Designing a minibinder against a Phytophthora kernoviae ribosome recycling factor domain

The target is a ribosome recycling factor domain-containing protein from Phytophthora kernoviae, and the sequence used may cover only one domain. The starting design is a helical minibinder of 90 residues, which the prediction cannot place on the target with confidence. All structures and outcomes here are computed, and none has been checked by experiment.

Target sequence: MRPGKADAGIFDELHVQAYGQHVPLAQVAQVAVVGTHALSVTVYDPSLIQDLRKAIEAMNPVYSIREDVGSLEISFPKMSQETRAELLKATKKQAEQARQHVRRVRQDAMNHAKKLKDVVSEDGAEEQKELIQKVTDDAIAEIGKLLAAKEKDLTSV

Starting binder sequence: MSDDDDDDDEFEELEEIAESADSEEEMEAFIRLIGRRFAKLMEAEAKVVKKAKKGGGDKKKAVKELQKIQEQFIKLLQILLKLLKKILEN

Co-folded model of the target and the binder:
Amino acid sequence: MRPGKADAGIFDELHVQAYGQHVPLAQVAQVAVVGTHALSVTVYDPSLIQDLRKAIEAMNPVYSIREDVGSLEISFPKMSQETRAELLKATKKQAEQARQHVRRVRQDAMNHAKKLKDVVSEDGAEEQKELIQKVTDDAIAEIGKLLAAKEKDLTSV
Amino acid sequence: MSDDDDDDDEFEELEEIAESADSEEEMEAFIRLIGRRFAKLMEAEAKVVKKAKKGGGDKKKAVKELQKIQEQFIKLLQILLKLLKKILEN
């Protein structure tokens, strides 16, 4: 389950104080997904709004709740700013480690390809060099694309 | 003596491990394993070159062995990339 994603099932076990009883939310309200990070909860009886709000706040106090007539719009935090910074830092570290592995392997292979020329044909050595270059360039570029995509995901709303 | 078929099976196993690694610890351990395999390939390549330079060696056999080592090198890079894609997606 991805954190911060709106899912109507999130409230399946939530109970609300209604009419002197604790009842499942589904008996007194309707839940609809209204956005990637937002739910709308519409109560059948508007007098229950405050009890509903209280139950949702007790379930998870980080939810942002906007009250409307007969409904609550619940917005989920996509991820805290601090948590996003930590994940981005870890992601950058992992990407740099990967690039270092690829660059080290590339350097070793290129040095060896230079010596290979003395043992095999010039055409054969050049073919090996070109293949190494292409594969390592593609790998480094792919790592960069993956990091950029992850940065966008972690810094976007 | 011939390791051709054994090497292909090993790379298929490595690829499956890369696809199935779930924990950050497993992924880091696998990256280190891949790094050691790169080092082994470079050692094997150096031995082939040294043997061929001694003279009297079959140059055609050395070229075939070098080409196979290069193919293994490329497969190992592709496995590393697959694992890194999995890490960065999480």

Each design edits the binder and is compared with the reference, meaning the best design so far. The starting design is the first reference.

1. p.Ala46Gly leaves computed binding essentially unchanged. The edit removes a methyl group from binder helix 2, and glycine generally makes a helix more flexible. Neither version settles reliably on the target, so there are no contacts to compare. The reference keeps alanine.

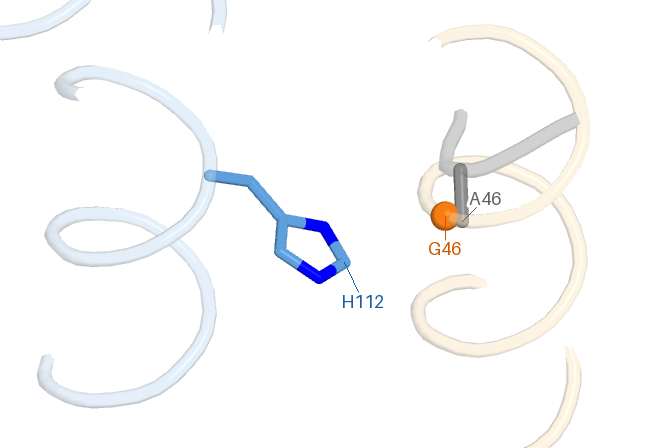
The p.Ala46Gly site near target His112, with the old side chain in gray, the new one in orange and target residues in blue. Each close-up shows one of several predicted models, with close polar atoms joined by dashes; some don't hold up in repeat predictions, and the text doesn't count them.

2. p.Leu84Ile is predicted to improve binding. The binder now takes a definite position, with Ile84 in helix 3 resting against target Ala98 and Ile143. Isoleucine is as large as leucine but branches closer to the backbone, a shape that may suit this nonpolar patch better. This design becomes the reference.

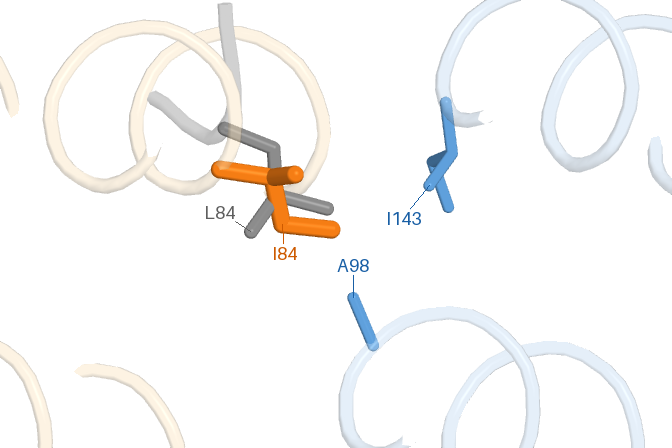
The p.Leu84Ile edit beside target Ala98 and Ile143.

3. With p.Phe73Ser, computed binding goes down sharply. In the reference, this helix 3 ring covers target Val105 and Ala109. Serine is small and polar, and the binder carrying it has no dependable placement. The likely cause is the loss of a large hydrophobic contact, and Phe73 stays.

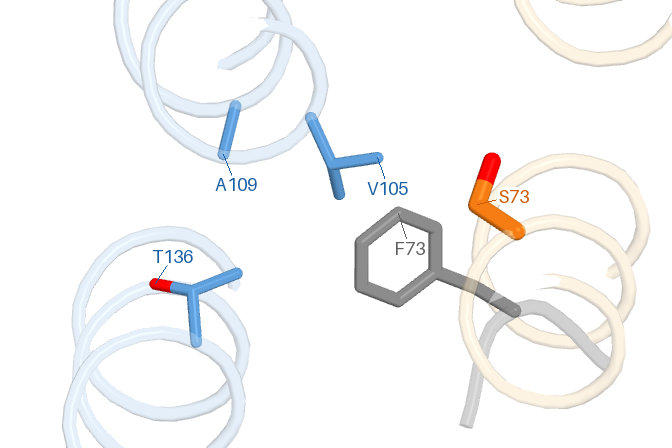
The p.Phe73Ser edit with target Val105, Ala109 and Thr136.

4. p.Met42Leu is expected to reduce affinity. Met42, in helix 2, lies against target Ala109 and His112, whereas with leucine the binding arrangement becomes uncertain. Both residues are hydrophobic, so shape may be the issue: leucine is branched and has less reach. The edit is dropped.

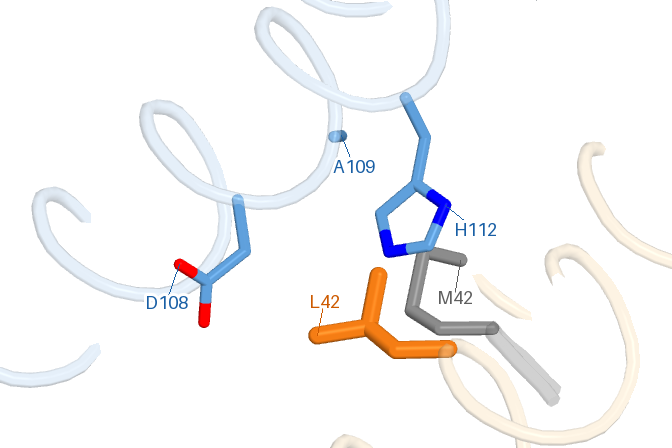
The p.Met42Leu edit with target Asp108, Ala109 and His112.

5. p.Asn90Ile is predicted to impair binding. Asn90, the binder's last residue, sits in a loop and only grazes target Leu87 and Lys150. With isoleucine, the binder can no longer be positioned reliably. Such faint contacts do not explain the loss, though an exposed chain end may favor a polar residue. Asparagine is retained.

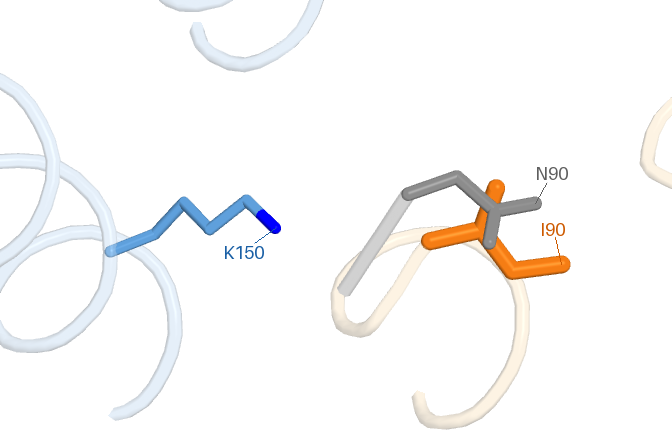
The p.Asn90Ile edit near target Lys150.

6. For p.Gln70Met, computed binding goes up substantially. Gln70, in helix 3, hydrogen-bonds to target Gln128 and leans on that residue and on Leu131. Methionine gives up the hydrogen bond and nestles against target Leu131 and Ile132. Covering these hydrophobic side chains is apparently worth more than the polar pairing, which water could equally supply. The new reference carries Ile84 and Met70.

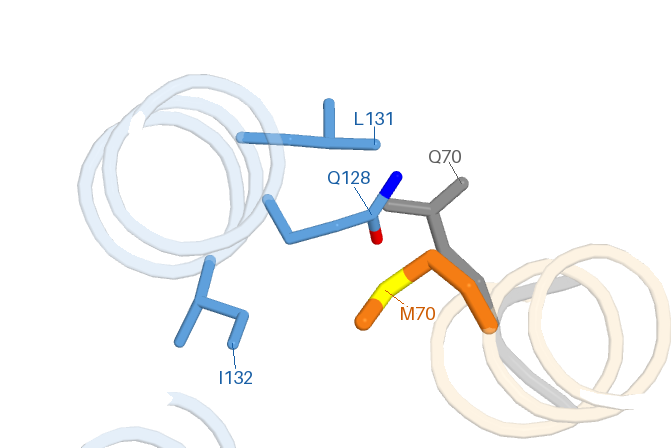
The p.Gln70Met edit with target Gln128, Leu131 and Ile132.

7. p.Leu77Phe is expected to reduce affinity greatly. Leu77, in helix 3, meets target Val135, Thr136 and Ala139. The ring keeps Val135 and Thr136, leaves Ala139 and reaches across to target Val102 and Val105. Elsewhere, binder Glu45 picks up target His112, and binder Asn90 forms a backbone hydrogen bond to target Lys150. The added bulk may seat the helices less well in this reference, but the contacts alone do not account for so large a drop. Leucine stays.

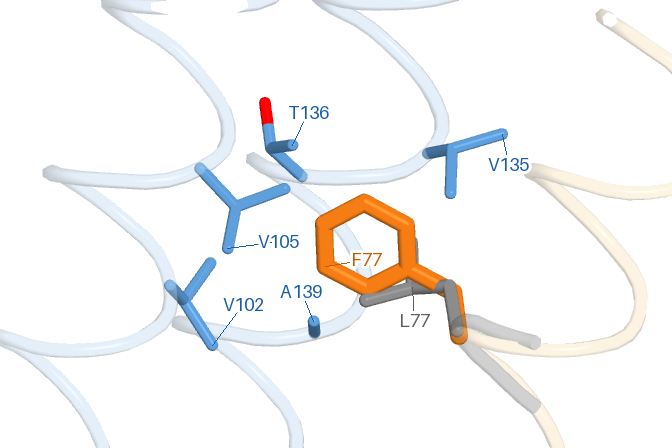
The p.Leu77Phe edit among target Val102, Val105, Val135, Thr136 and Ala139.

8. With p.Met42Tyr, computed binding goes down. Tyrosine preserves methionine's contacts with target Ala109 and His112, adds Asp108 and hydrogen-bonds to the backbone of target Val105. Binder Glu45 also gains target His112, while binder Leu77 loses target Ala139. The local gains may come at the price of a shift along helix 3, although that is uncertain. The reference is unchanged.

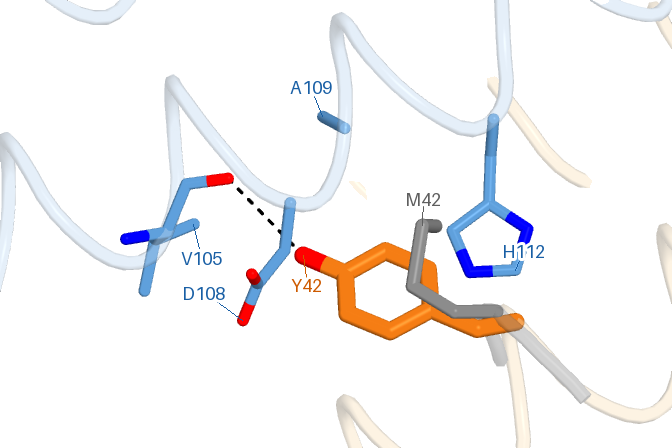
The p.Met42Tyr edit with target Val105, Asp108, Ala109 and His112.

9. p.Phe73Ser, now made with Met70 present, is predicted to impair binding severely. Here the binder's phenylalanine touches target Thr136 as well as Val105 and Ala109, so it spans two target helices. Serine again leaves the binder without a reliable placement. The gain at position 70 evidently cannot make up for the missing ring, which is kept.

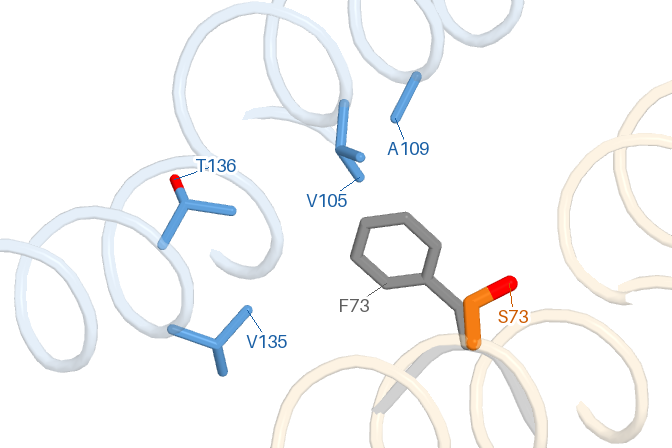
The p.Phe73Ser variant laid onto the earlier design's pose, with target Val105, Ala109, Val135 and Thr136.

10. p.Phe38Tyr/p.Val49Ala/p.Leu66Phe/p.Leu77Met sends computed binding far down. All four positions make nonpolar contacts in the reference. In helix 2, Phe38 meets target Val105 and Val49 meets target Val119. In helix 3, Leu66 meets target Leu116, and Leu77 meets target Val135, Thr136 and Ala139. The edits add a hydroxyl, shrink one side chain, enlarge another and remove a branch, and no dependable complex emerges. The blame cannot be assigned to any one of them, and none is carried forward.

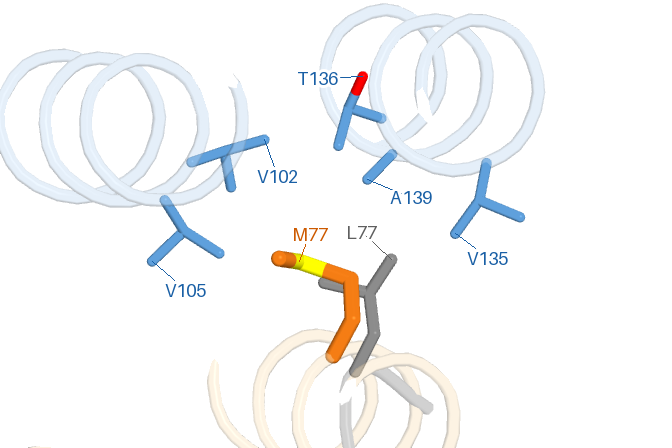
The p.Leu77Met edit from this design, with target Val102, Val105, Val135, Thr136 and Ala139.

11. p.Gly35Asp/p.Met42Tyr/p.Val63Ala/p.Leu88Met is expected to enhance affinity. In helix 2, Asp35 hydrogen-bonds to target His101, where glycine had no lasting contact. Tyr42 again adds target Asp108 and the bond to the Val105 backbone. In helix 3, Ala63 only brushes target Val120, which valine had pressed against. Met88 keeps leucine's contacts with target Ala95 and Leu146 and trades Gln94 for Leu147, a more hydrophobic partner. Since Tyr42 alone lowered predicted binding in design 8, the other edits must either outweigh its cost or help accommodate it. The credit belongs to the set, and all four enter the reference.

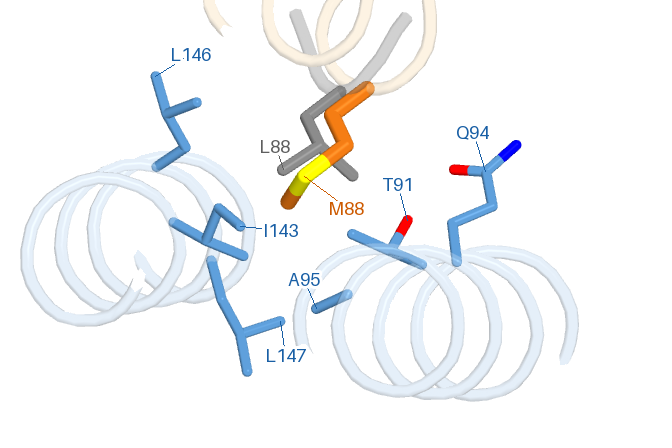
The p.Leu88Met edit from this design, with target Thr91, Gln94, Ala95, Ile143, Leu146 and Leu147.

12. p.Asp8Glu/p.Tyr42Arg/p.Glu45Ser/p.Met88Leu is predicted to impair binding markedly. Position 8, in helix 1, has no steady target contact with either residue. Arg42 replaces tyrosine's packing and backbone bond with a salt bridge to target Asp108. Position 45, in helix 2, leaves target Leu116, and the serine instead touches and hydrogen-bonds to target His112. Leu88 gives up target Leu147 for Gln94 and Ile143.

The changes spread beyond the edited sites. Binder Asp35 gains a salt bridge to target Arg104, while binder Val49 and Ala63 gain packing with target Lys115 and Val120, respectively. Binder Ala52, Lys53 and Met70 lose their packing with target Val119, Asp118 and Leu131, in that order. The new polar links seem not to repay the lost packing, though no single edit is isolated. The whole set is discarded.

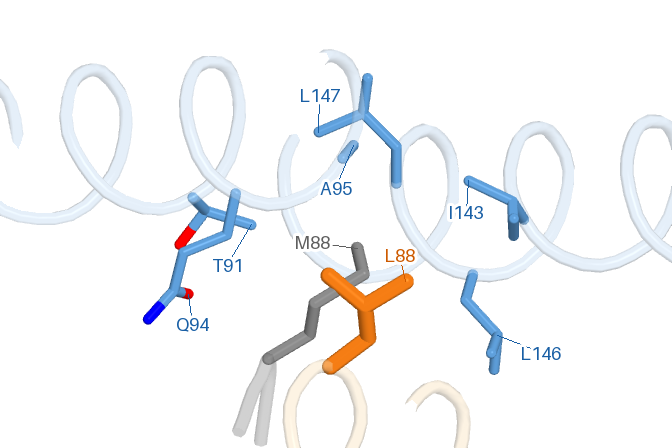
The p.Met88Leu edit from this design, with target Thr91, Gln94, Ala95, Ile143, Leu146 and Leu147.

13. p.Leu77Phe, made in the current reference, has no appreciable effect on computed binding. The ring again reaches target Val102 and Val105, but this time it keeps Ala139 along with Val135 and Thr136. Binder Leu80 gains target His101 and binder Glu89 gains target Leu146, while binder Tyr42 loses its bond to the target Val105 backbone. The contrast with design 7 suggests that the cost of extra bulk depends on the rest of the binder. The ring helps in neither setting, so Leu77 remains.

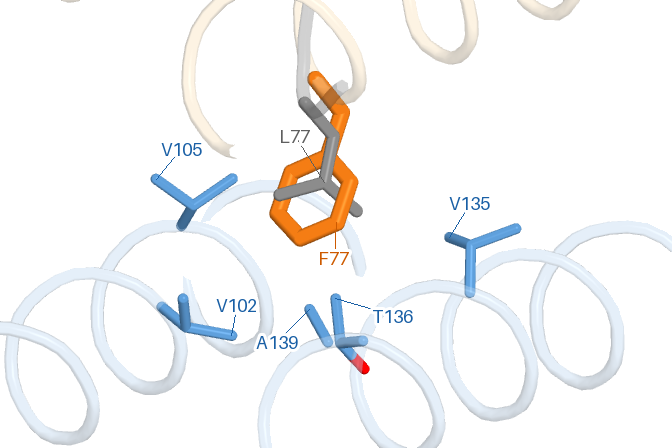
The p.Leu77Phe edit in this design, among target Val102, Val105, Val135, Thr136 and Ala139.

14. p.Gln78Lys is expected to leave affinity about the same. Although this helix 3 position adjoins Leu77, neither glutamine nor lysine makes a persistent contact with the target. That probably explains why the added charge matters so little. The reference keeps glutamine.

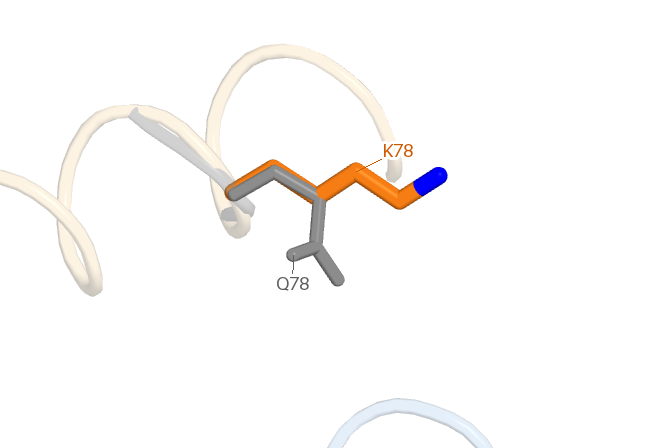
The p.Gln78Lys edit, with no target residue close enough to be drawn.

15. With p.Lys85Gln, computed binding holds roughly level. Both side chains lie against target Leu146 from helix 3. The contact probably uses the hydrocarbon stem they share, making the charge at the tip unimportant. Lysine stays.

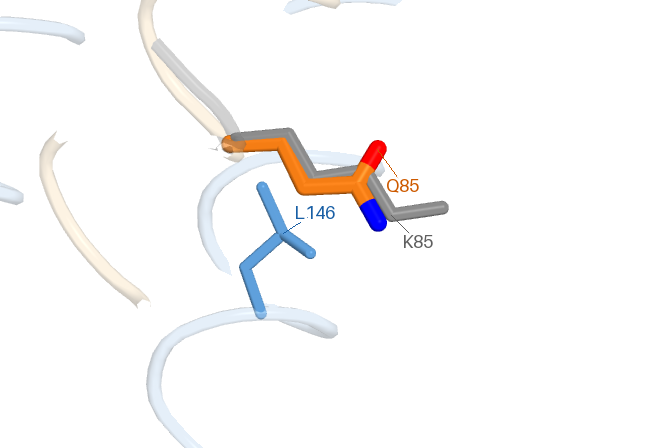
The p.Lys85Gln edit beside target Leu146.

16. p.Tyr42Lys is predicted to impair binding heavily. Lysine touches target Asp108 and forms a salt bridge with it, but gives up target Ala109, His112 and the bond to the Val105 backbone. Binder Glu45 moves from target Leu116 to Lys115 and His112, hydrogen-bonding to the latter, and binder Val49 and Ala52 both lose target Val119. This single edit echoes Arg42 in design 12 and suggests that an exposed charge pair is a poor substitute for packing here. Tyr42 is kept.

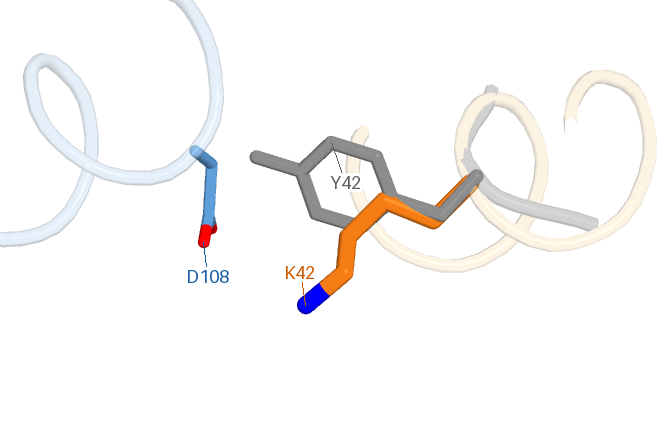
The p.Tyr42Lys edit near target Asp108, with the old binder laid onto the new pose.

The best design overall is design 11, which differs from the start by p.Gly35Asp/p.Met42Tyr/p.Val63Ala/p.Gln70Met/p.Leu84Ile/p.Leu88Met. Its predicted binding is far better than that of the starting design, and its interface is modelled with confidence.

Final binder sequence: MSDDDDDDDEFEELEEIAESADSEEEMEAFIRLIDRRFAKLYEAEAKVVKKAKKGGGDKKKAAKELQKIMEQFIKLLQILLKLIKKIMEN

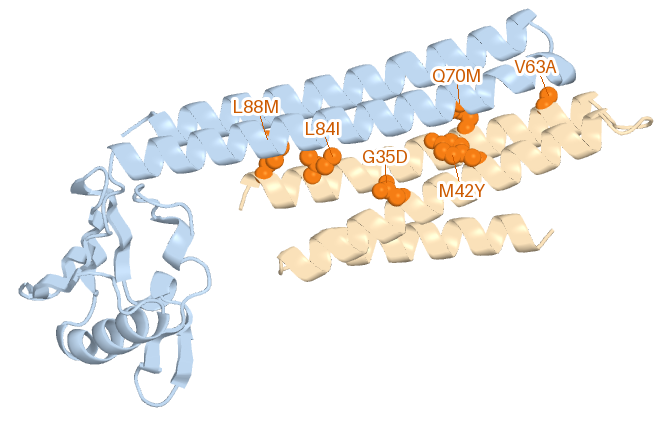
The whole final complex, with the target in pale blue, the binder in pale orange and the side chains that differ from the start as orange spheres.

On this target, the predictions favor a long, mostly hydrophobic interface built from binder helices 2 and 3. The clearest preferences lie in helix 3: methionine at 70 against target Leu131 and Ile132, the phenylalanine ring at 73 over target Val105 and Ala109, and isoleucine at 84 against target Ala98 and Ile143. Leucine is sufficient at 77, facing target Val135, Thr136 and Ala139. Binder Leu66, Ile74, Leu81 and Met88 extend this nonpolar stripe, though their separate contributions are untested.

In helix 2, position 42 appears to need a side chain that covers target Ala109 and His112. Methionine does so, as does tyrosine, which is favored only in company with Asp35, Ala63 and Met88. Binder Phe38, Val49 and Ala52 add nonpolar contacts. Polar links sit toward the ends of this face, from binder Asp35 to target His101 and from binder Lys53 to target Asp118.

The predictions argue against serine at 73, leucine or a positive charge at 42, and isoleucine at 90. Phenylalanine at 77 is neutral at best, while the polar swaps tried at 78 and 85 make little difference. Above all, they favor preserving well-fitted hydrophobic packing over trading it for a hydrogen bond or salt bridge.